# Mutations in a minibinder against an OmpA family protein

The target was an OmpA family protein, or one domain of it, from an unclassified Flavobacterium.

Target sequence: KIIYFDLDKSFIRPDDALELVKIVDVMEQNPTMEIDVRSHTDCRQTAAYNAALSDRRAKSTMAWLISKGIAKNRLTGKGYGESQLVNDCGCEPTNQSNCSEEQHQANRRSEFIITKL

Starting binder sequence: VSDAELLRVQRRRARLAQSMGLPQISVDEPLGNYDDLNPGADPPIPPGDYEREYREIMRILRRMLRRARSPRIRRVIRVLIQILRIMMRQ

Predicted complex (target, then binder):
Amino acid sequence: KIIYFDLDKSFIRPDDALELVKIVDVMEQNPTMEIDVRSHTDCRQTAAYNAALSDRRAKSTMAWLISKGIAKNRLTGKGYGESQLVNDCGCEPTNQSNCSEEQHQANRRSEFIITKL
Amino acid sequence: VSDAELLRVQRRRARLAQSMGLPQISVDEPLGNYDDLNPGADPPIPPGDYEREYREIMRILRRMLRRARSPRIRRVIRVLIQILRIMMRQ
């Protein structure tokens, strides 16, 4: 019987899955590789909302990789919300942003850190 | 091949991936500090320059591989080359 991840529950869109297959390829070609999954948001929701959202995305990403055959013990990960922006596009002090959508998009990212080869 | 050279080439690759909206995948070992790989406030690479930047990064990585003596460093470089090819695939 085929087991499906419900896209609504997994938060993995079809376009994202196309890119995640590339992560699987890298890990299959390197059987001892371990990866830490780090998910981030921009600042434009509350910090609590963004922490929860990014954590759900990190967990959904790991679950998807596991469903493609990657051993669970090769993966760690968590959400960082808006705590690690890559640019000066924070929303403090007034929870407002003066940055472009392109600058915010740079912060809406997932990172895959190879912690062991 | 120095740790500084490895950090610089990984930073260039990270900036290219970020500009293209691709997942960031980076080797922490032996660098030990992901924060140094963060492209930060660097302007994004214009889409017309993606292929040129890819070729330049690949050229640098291949030159580094020819110079590297440590088996561990050579493996890191080979993995970086592999990652770049896979991520830039279609």

All structures and binding outcomes described here are computational predictions, and none was measured.

## 1. Glu29 to Leu

Mutating Glu29 to Leu in a binder loop improved the modelled interface. The glutamate had only grazed the target's Ile114, Thr115 and Leu117, and the leucine made no persistent contact. Removing a charge near hydrophobic residues may have helped, but the contacts did not explain the gain. This variant became the running best.

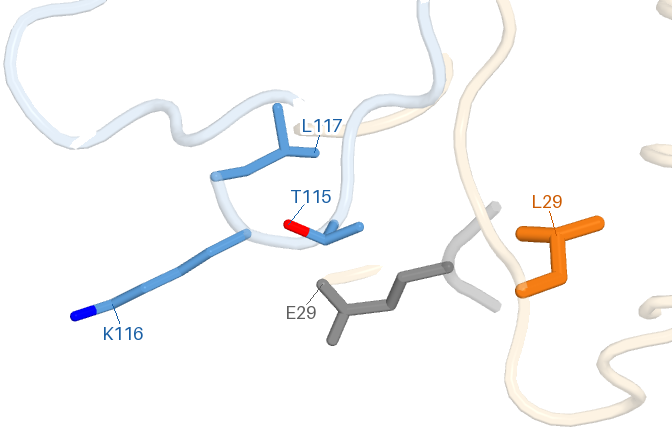
Glu29 to Leu near target Thr115, Lys116 and Leu117, with the old side chain in gray, the new one in orange and target residues in blue. Each close-up shows one of several predicted models, with close polar atoms joined by dashes; only those that persist from model to model count as bonds in the text.

## 2. Gln24 to His

With Gln24 changed to His in the binder's strand, the modelled interface deteriorated sharply. Gln24 had rested against target Glu111 and formed a backbone hydrogen bond with Phe112. His24 merely brushed Phe112, and the neighboring binder residue Ile25 lost its contact with that ring. The imidazole may have fitted poorly enough to disturb the pairing of binder and target strands. The mutation was dropped.

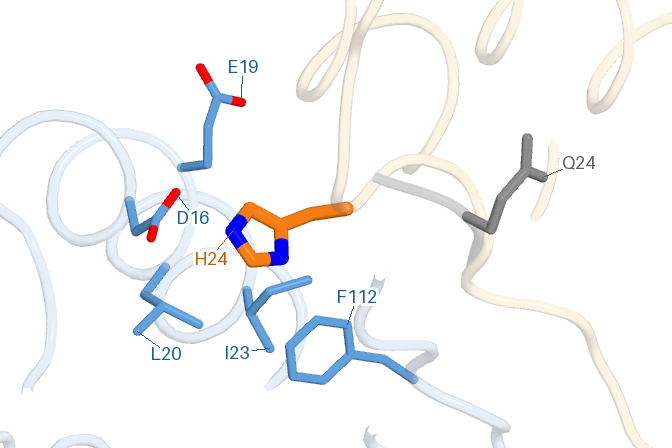
Gln24 to His, with the old binder laid onto the new pose, near target Glu19, Ile23 and Phe112.

## 3. Pro23 to Arg

Replacing Pro23 with Arg caused a large deterioration of the modelled interface. Both residues, in the loop just before the binder's strand, lay against target Glu19. Elsewhere, binder Val79 gained a contact with target Met33, but Asn38 left target Val86, and Arg89 lost its backbone hydrogen bond to target Lys22. These distant changes suggested that the rigid proline had helped set the binder's orientation. Pro23 was retained.

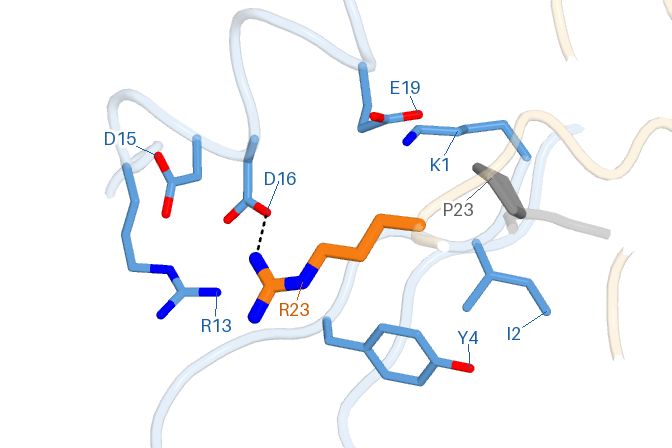
Pro23 to Arg, with the old binder laid onto the new pose, near target Lys1, Ile2, Asp16 and Glu19.

## 4. Ile25 to Val and Val76 to Pro

Ile25 to Val, combined with Val76 to Pro, made the modelled interface much worse, and the binder could not be placed reliably. Ile25 had reached from the strand into a hydrophobic patch formed by target Ile23, Phe112 and Ile114, while Val76 in the third helix had touched target Leu117. Valine could have underfilled the patch, and proline could have distorted the helix. Their effects could not be separated, and both were discarded.

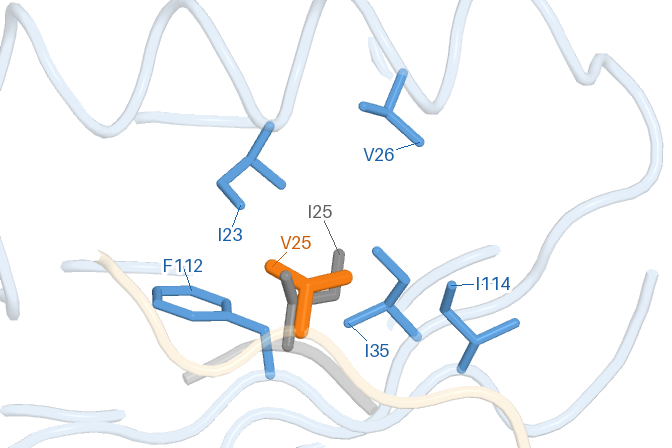
Ile25 to Val beside target Ile23, Val26, Ile35, Phe112 and Ile114.

## 5. Gly21 to Pro and Ile25 to Leu

When Gly21 became Pro and Ile25 became Leu, the modelled interface deteriorated substantially. The backbone hydrogen bond from the loop glycine to target Ile2 disappeared, and proline made no stable contact. Leu25 touched target Val26 and Phe112 but not Ile23 or Ile114. The binder also shifted, separating its Asn38 from target Val86. Either proline's constrained backbone, which lacks an amide hydrogen, or leucine's different branching could have been responsible. Neither was kept.

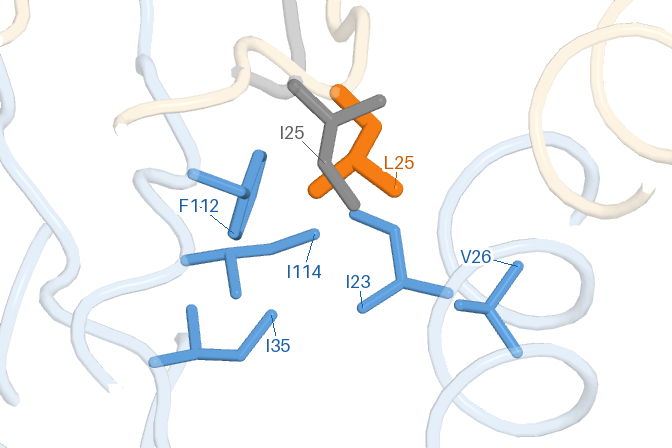
Ile25 to Leu near target Ile23, Val26, Phe112 and Ile114.

## 6. Ser26 to Thr and Tyr34 to Gly

The pair Ser26 to Thr and Tyr34 to Gly left the modelled interface essentially unchanged. Threonine, which suits strands, preserved the serine's backbone hydrogen bonds with target Phe112 and Ile114. The loop tyrosine had hydrogen-bonded to target Arg38 and leaned on Arg38 and Ile113, and glycine replaced none of this. Those contacts appeared dispensable, unless threonine offset their loss. The running best stood.

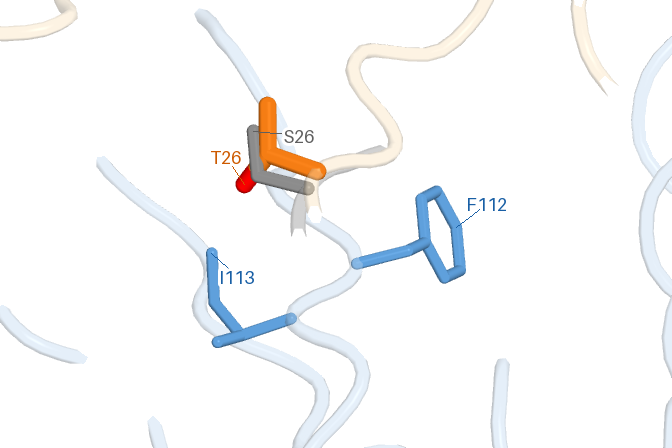
Ser26 to Thr alongside target Phe112 and Ile113.

## 7. Ile25 to Met and Asp28 to Ile

Mutating Ile25 to Met and Asp28 to Ile had little net effect on the modelled interface. Methionine stayed against target Ile23 and Ile114 and exchanged Phe112 for Val26. In the loop after the strand, Ile28 kept the aspartate's contact with target Ile113 and its backbone hydrogen bond to Ile114. Binder Gln18 also gained contact with target Ala106, including a hydrogen bond to its backbone. The flexible methionine seemed to fit the patch, but this variant was not carried forward.

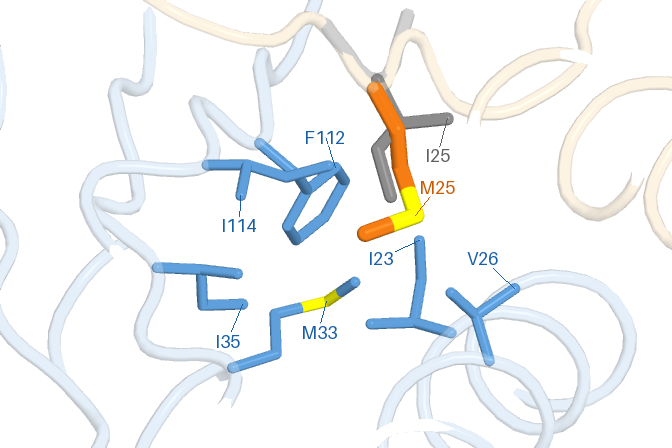
Ile25 to Met among target Ile23, Val26, Met33, Phe112 and Ile114.

## 8. Asp28 to Leu and Asp35 to His

After the loop mutations Asp28 to Leu and Asp35 to His, the modelled interface deteriorated severely, leaving no dependable binding arrangement. Asp28 had engaged target Ile113 and Ile114, whereas Asp35 had only skimmed Gln84. Since Ile28 had been tolerated in variant 7, hydrophobicity at position 28 was an unlikely explanation. Leucine's shape or a change in the loop around position 35 remained possible causes. Both aspartates were retained.

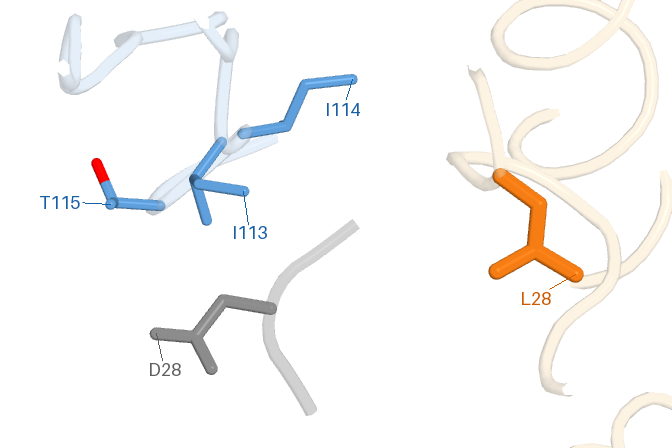
Asp28 to Leu, with the variant laid onto the earlier design's pose, near target Ile113, Ile114 and Thr115.

## 9. Ile25 to Tyr

Ile25 to Tyr alone produced a steep deterioration of the modelled interface, and the binder's position became uncertain. The isoleucine had nestled against target Ile23, Phe112 and Ile114. A rigid aromatic ring with a polar hydroxyl was probably too bulky for this nonpolar space, which had accommodated the slimmer methionine. The mutation was rejected.

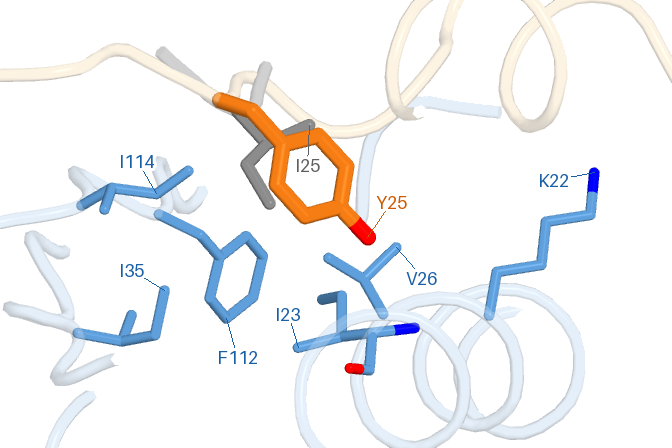
Ile25 to Tyr near target Lys22, Ile23, Val26, Phe112 and Ile114.

## 10. Leu22 to Arg and Ile25 to Met

Leu22 to Arg together with Ile25 to Met improved the modelled interface. The loop leucine had made only glancing contact with target Lys1, Ile2, Glu19 and Lys22. Arginine formed a salt bridge with Glu19 and a backbone hydrogen bond with Lys1, although it lay near the like-charged Lys22. Met25 again touched target Ile23, Val26 and Ile114, giving up Phe112. The new polar interactions were a plausible source of the gain, but neither mutation was tested alone. Both joined Leu29 in the running best.

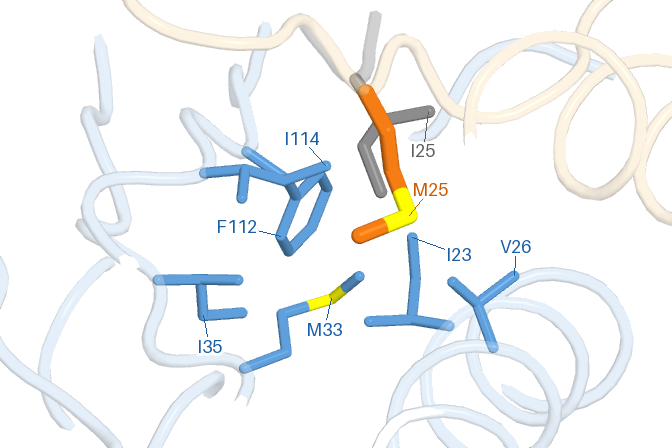
Ile25 to Met in the space lined by target Ile23, Val26, Ile35, Phe112 and Ile114.

## 11. Gln24 to Ile

The modelled interface held steady when Gln24 was mutated to Ile. Isoleucine maintained the backbone hydrogen bond with target Phe112 and added a contact with Glu111. Alongside the histidine result, this suggested that preserving the strand pairing mattered more here than side-chain polarity. Gln24 remained in the running best.

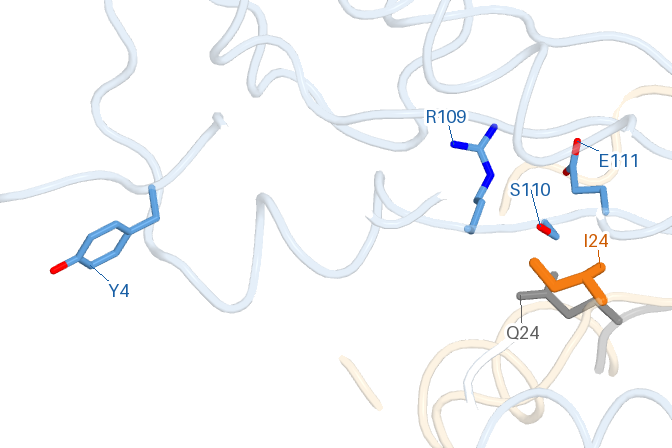
Gln24 to Ile near target Tyr4, Arg109, Ser110 and Glu111.

## 12. Ala17 to Gln

Changing Ala17 to Gln in the binder's first helix made no appreciable difference to the modelled interface. Neither residue contacted the target consistently, which probably explained the tolerance. Elsewhere, binder Arg89 settled against target Lys22, while Pro23 lost contact with target Ile23. The mutation was not adopted.

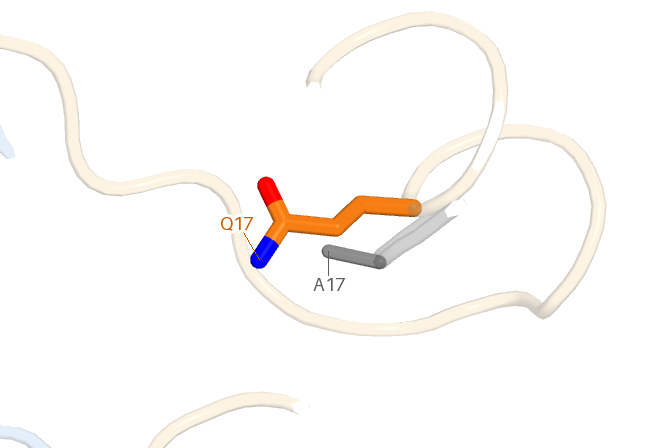
Ala17 to Gln, with no target residue close enough to be drawn.

## 13. Ala14 to Arg and Met87 to Phe

With Ala14 mutated to Arg and Met87 to Phe, the modelled interface stayed about the same. The alanine in the first helix had made no lasting contact, whereas arginine reached target Glu111 and formed a salt bridge. In the third helix, Phe87 lay against target Lys22 as methionine had. The salt bridge brought no evident benefit, perhaps because exposed charges already interact well with water. Neither mutation was kept.

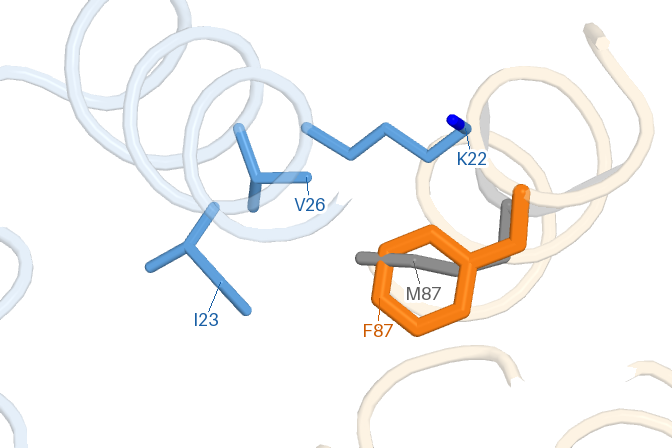
Met87 to Phe beside target Lys22, Ile23 and Val26.

## 14. Gln18 to Arg

Gln18 to Arg neither improved nor worsened the modelled interface noticeably. Both side chains extended from the first helix to touch target Ile2, presumably through their nonpolar stems, and the added charge found no partner. The running best was unchanged.

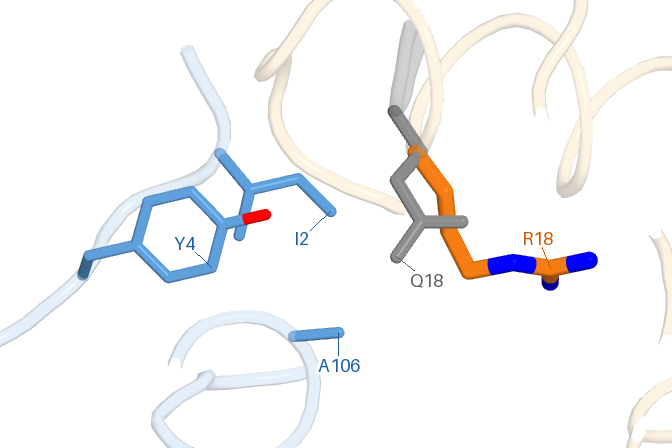
Gln18 to Arg near target Ile2, Tyr4 and Ala106.

## 15. Gln24 to Ile and Asn38 to Pro

Combining Gln24 to Ile with Asn38 to Pro left the modelled interface at a similar level. Ile24 again preserved the backbone hydrogen bond with target Phe112, and Pro38 took over the asparagine's contact with target Val86. This binder loop appeared to accept proline, and the contact did not seem to need a polar side chain. The pair was set aside.

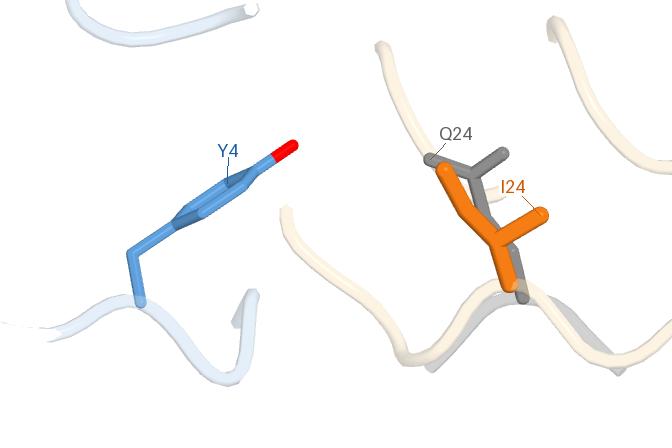
Gln24 to Ile near target Tyr4.

## 16. Asp28 to Lys and Met87 to Phe

For Asp28 to Lys with Met87 to Phe, the modelled interface showed little change. Lys28 kept the backbone hydrogen bond with target Ile114, but lost contact with Ile113 and brought its positive charge near target Arg38. Binder Tyr34 gained contact with Ile113, and Phe87 touched target Ile23 as well as Lys22. These gains and losses may have cancelled, or may all have been minor. Neither mutation was carried forward.

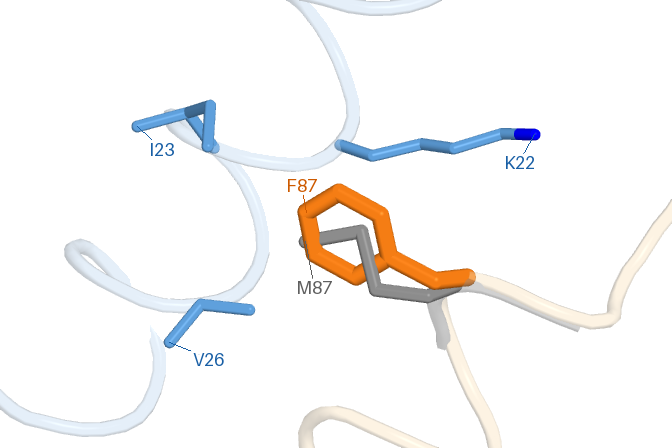
Met87 to Phe next to target Lys22, Ile23 and Val26.

## Final design

The best design overall was variant 10, carrying Leu22 to Arg, Ile25 to Met and Glu29 to Leu. Its interface was predicted with confidence and improved on that of the starting binder.

Final binder sequence: VSDAELLRVQRRRARLAQSMGRPQMSVDLPLGNYDDLNPGADPPIPPGDYEREYREIMRILRRMLRRARSPRIRRVIRVLIQILRIMMRQ

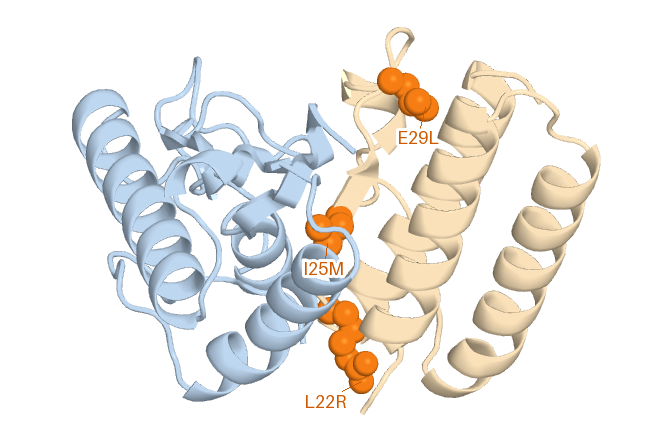
The final complex, with the target in pale blue, the binder in pale orange and the side chains that differ from the start as orange spheres.

## What the predictions favored

The predictions favored backbone pairing of binder residues 24, 26 and 28 with target Phe112 and Ile114. Side chains here could vary: Gln or Ile at 24, Ser or Thr at 26, and Asp, Ile or Lys at 28. Position 25 suited Ile or Met, fitted against target Ile23 and Ile114. Before the strand, the preferred loop kept Gly21 and Pro23 and, together with Met25, gained Arg22 facing target Glu19. After the strand, Leu was preferred to Glu at 29 for reasons that remained unclear.

The binder's third helix supplied further contacts, although most were never varied. Arg75 and Val79 met target Leu117, and the hydrophobic Ile83, Ile86 and Met87 covered target Lys22 and Val26. Gln82 hydrogen-bonded to target Gln29 and Asn30, and Arg89, just beyond the helix, paired with target Asp25.

The clearest mutations to avoid were Arg at 23, His at 24 and Tyr at 25. The pairs Val25 with Pro76, Pro21 with Leu25, and Leu28 with His35 were also strongly disfavored, though no single member could be blamed. Extra contacts from Arg14 or Phe87 brought no predicted advantage in the combinations tried.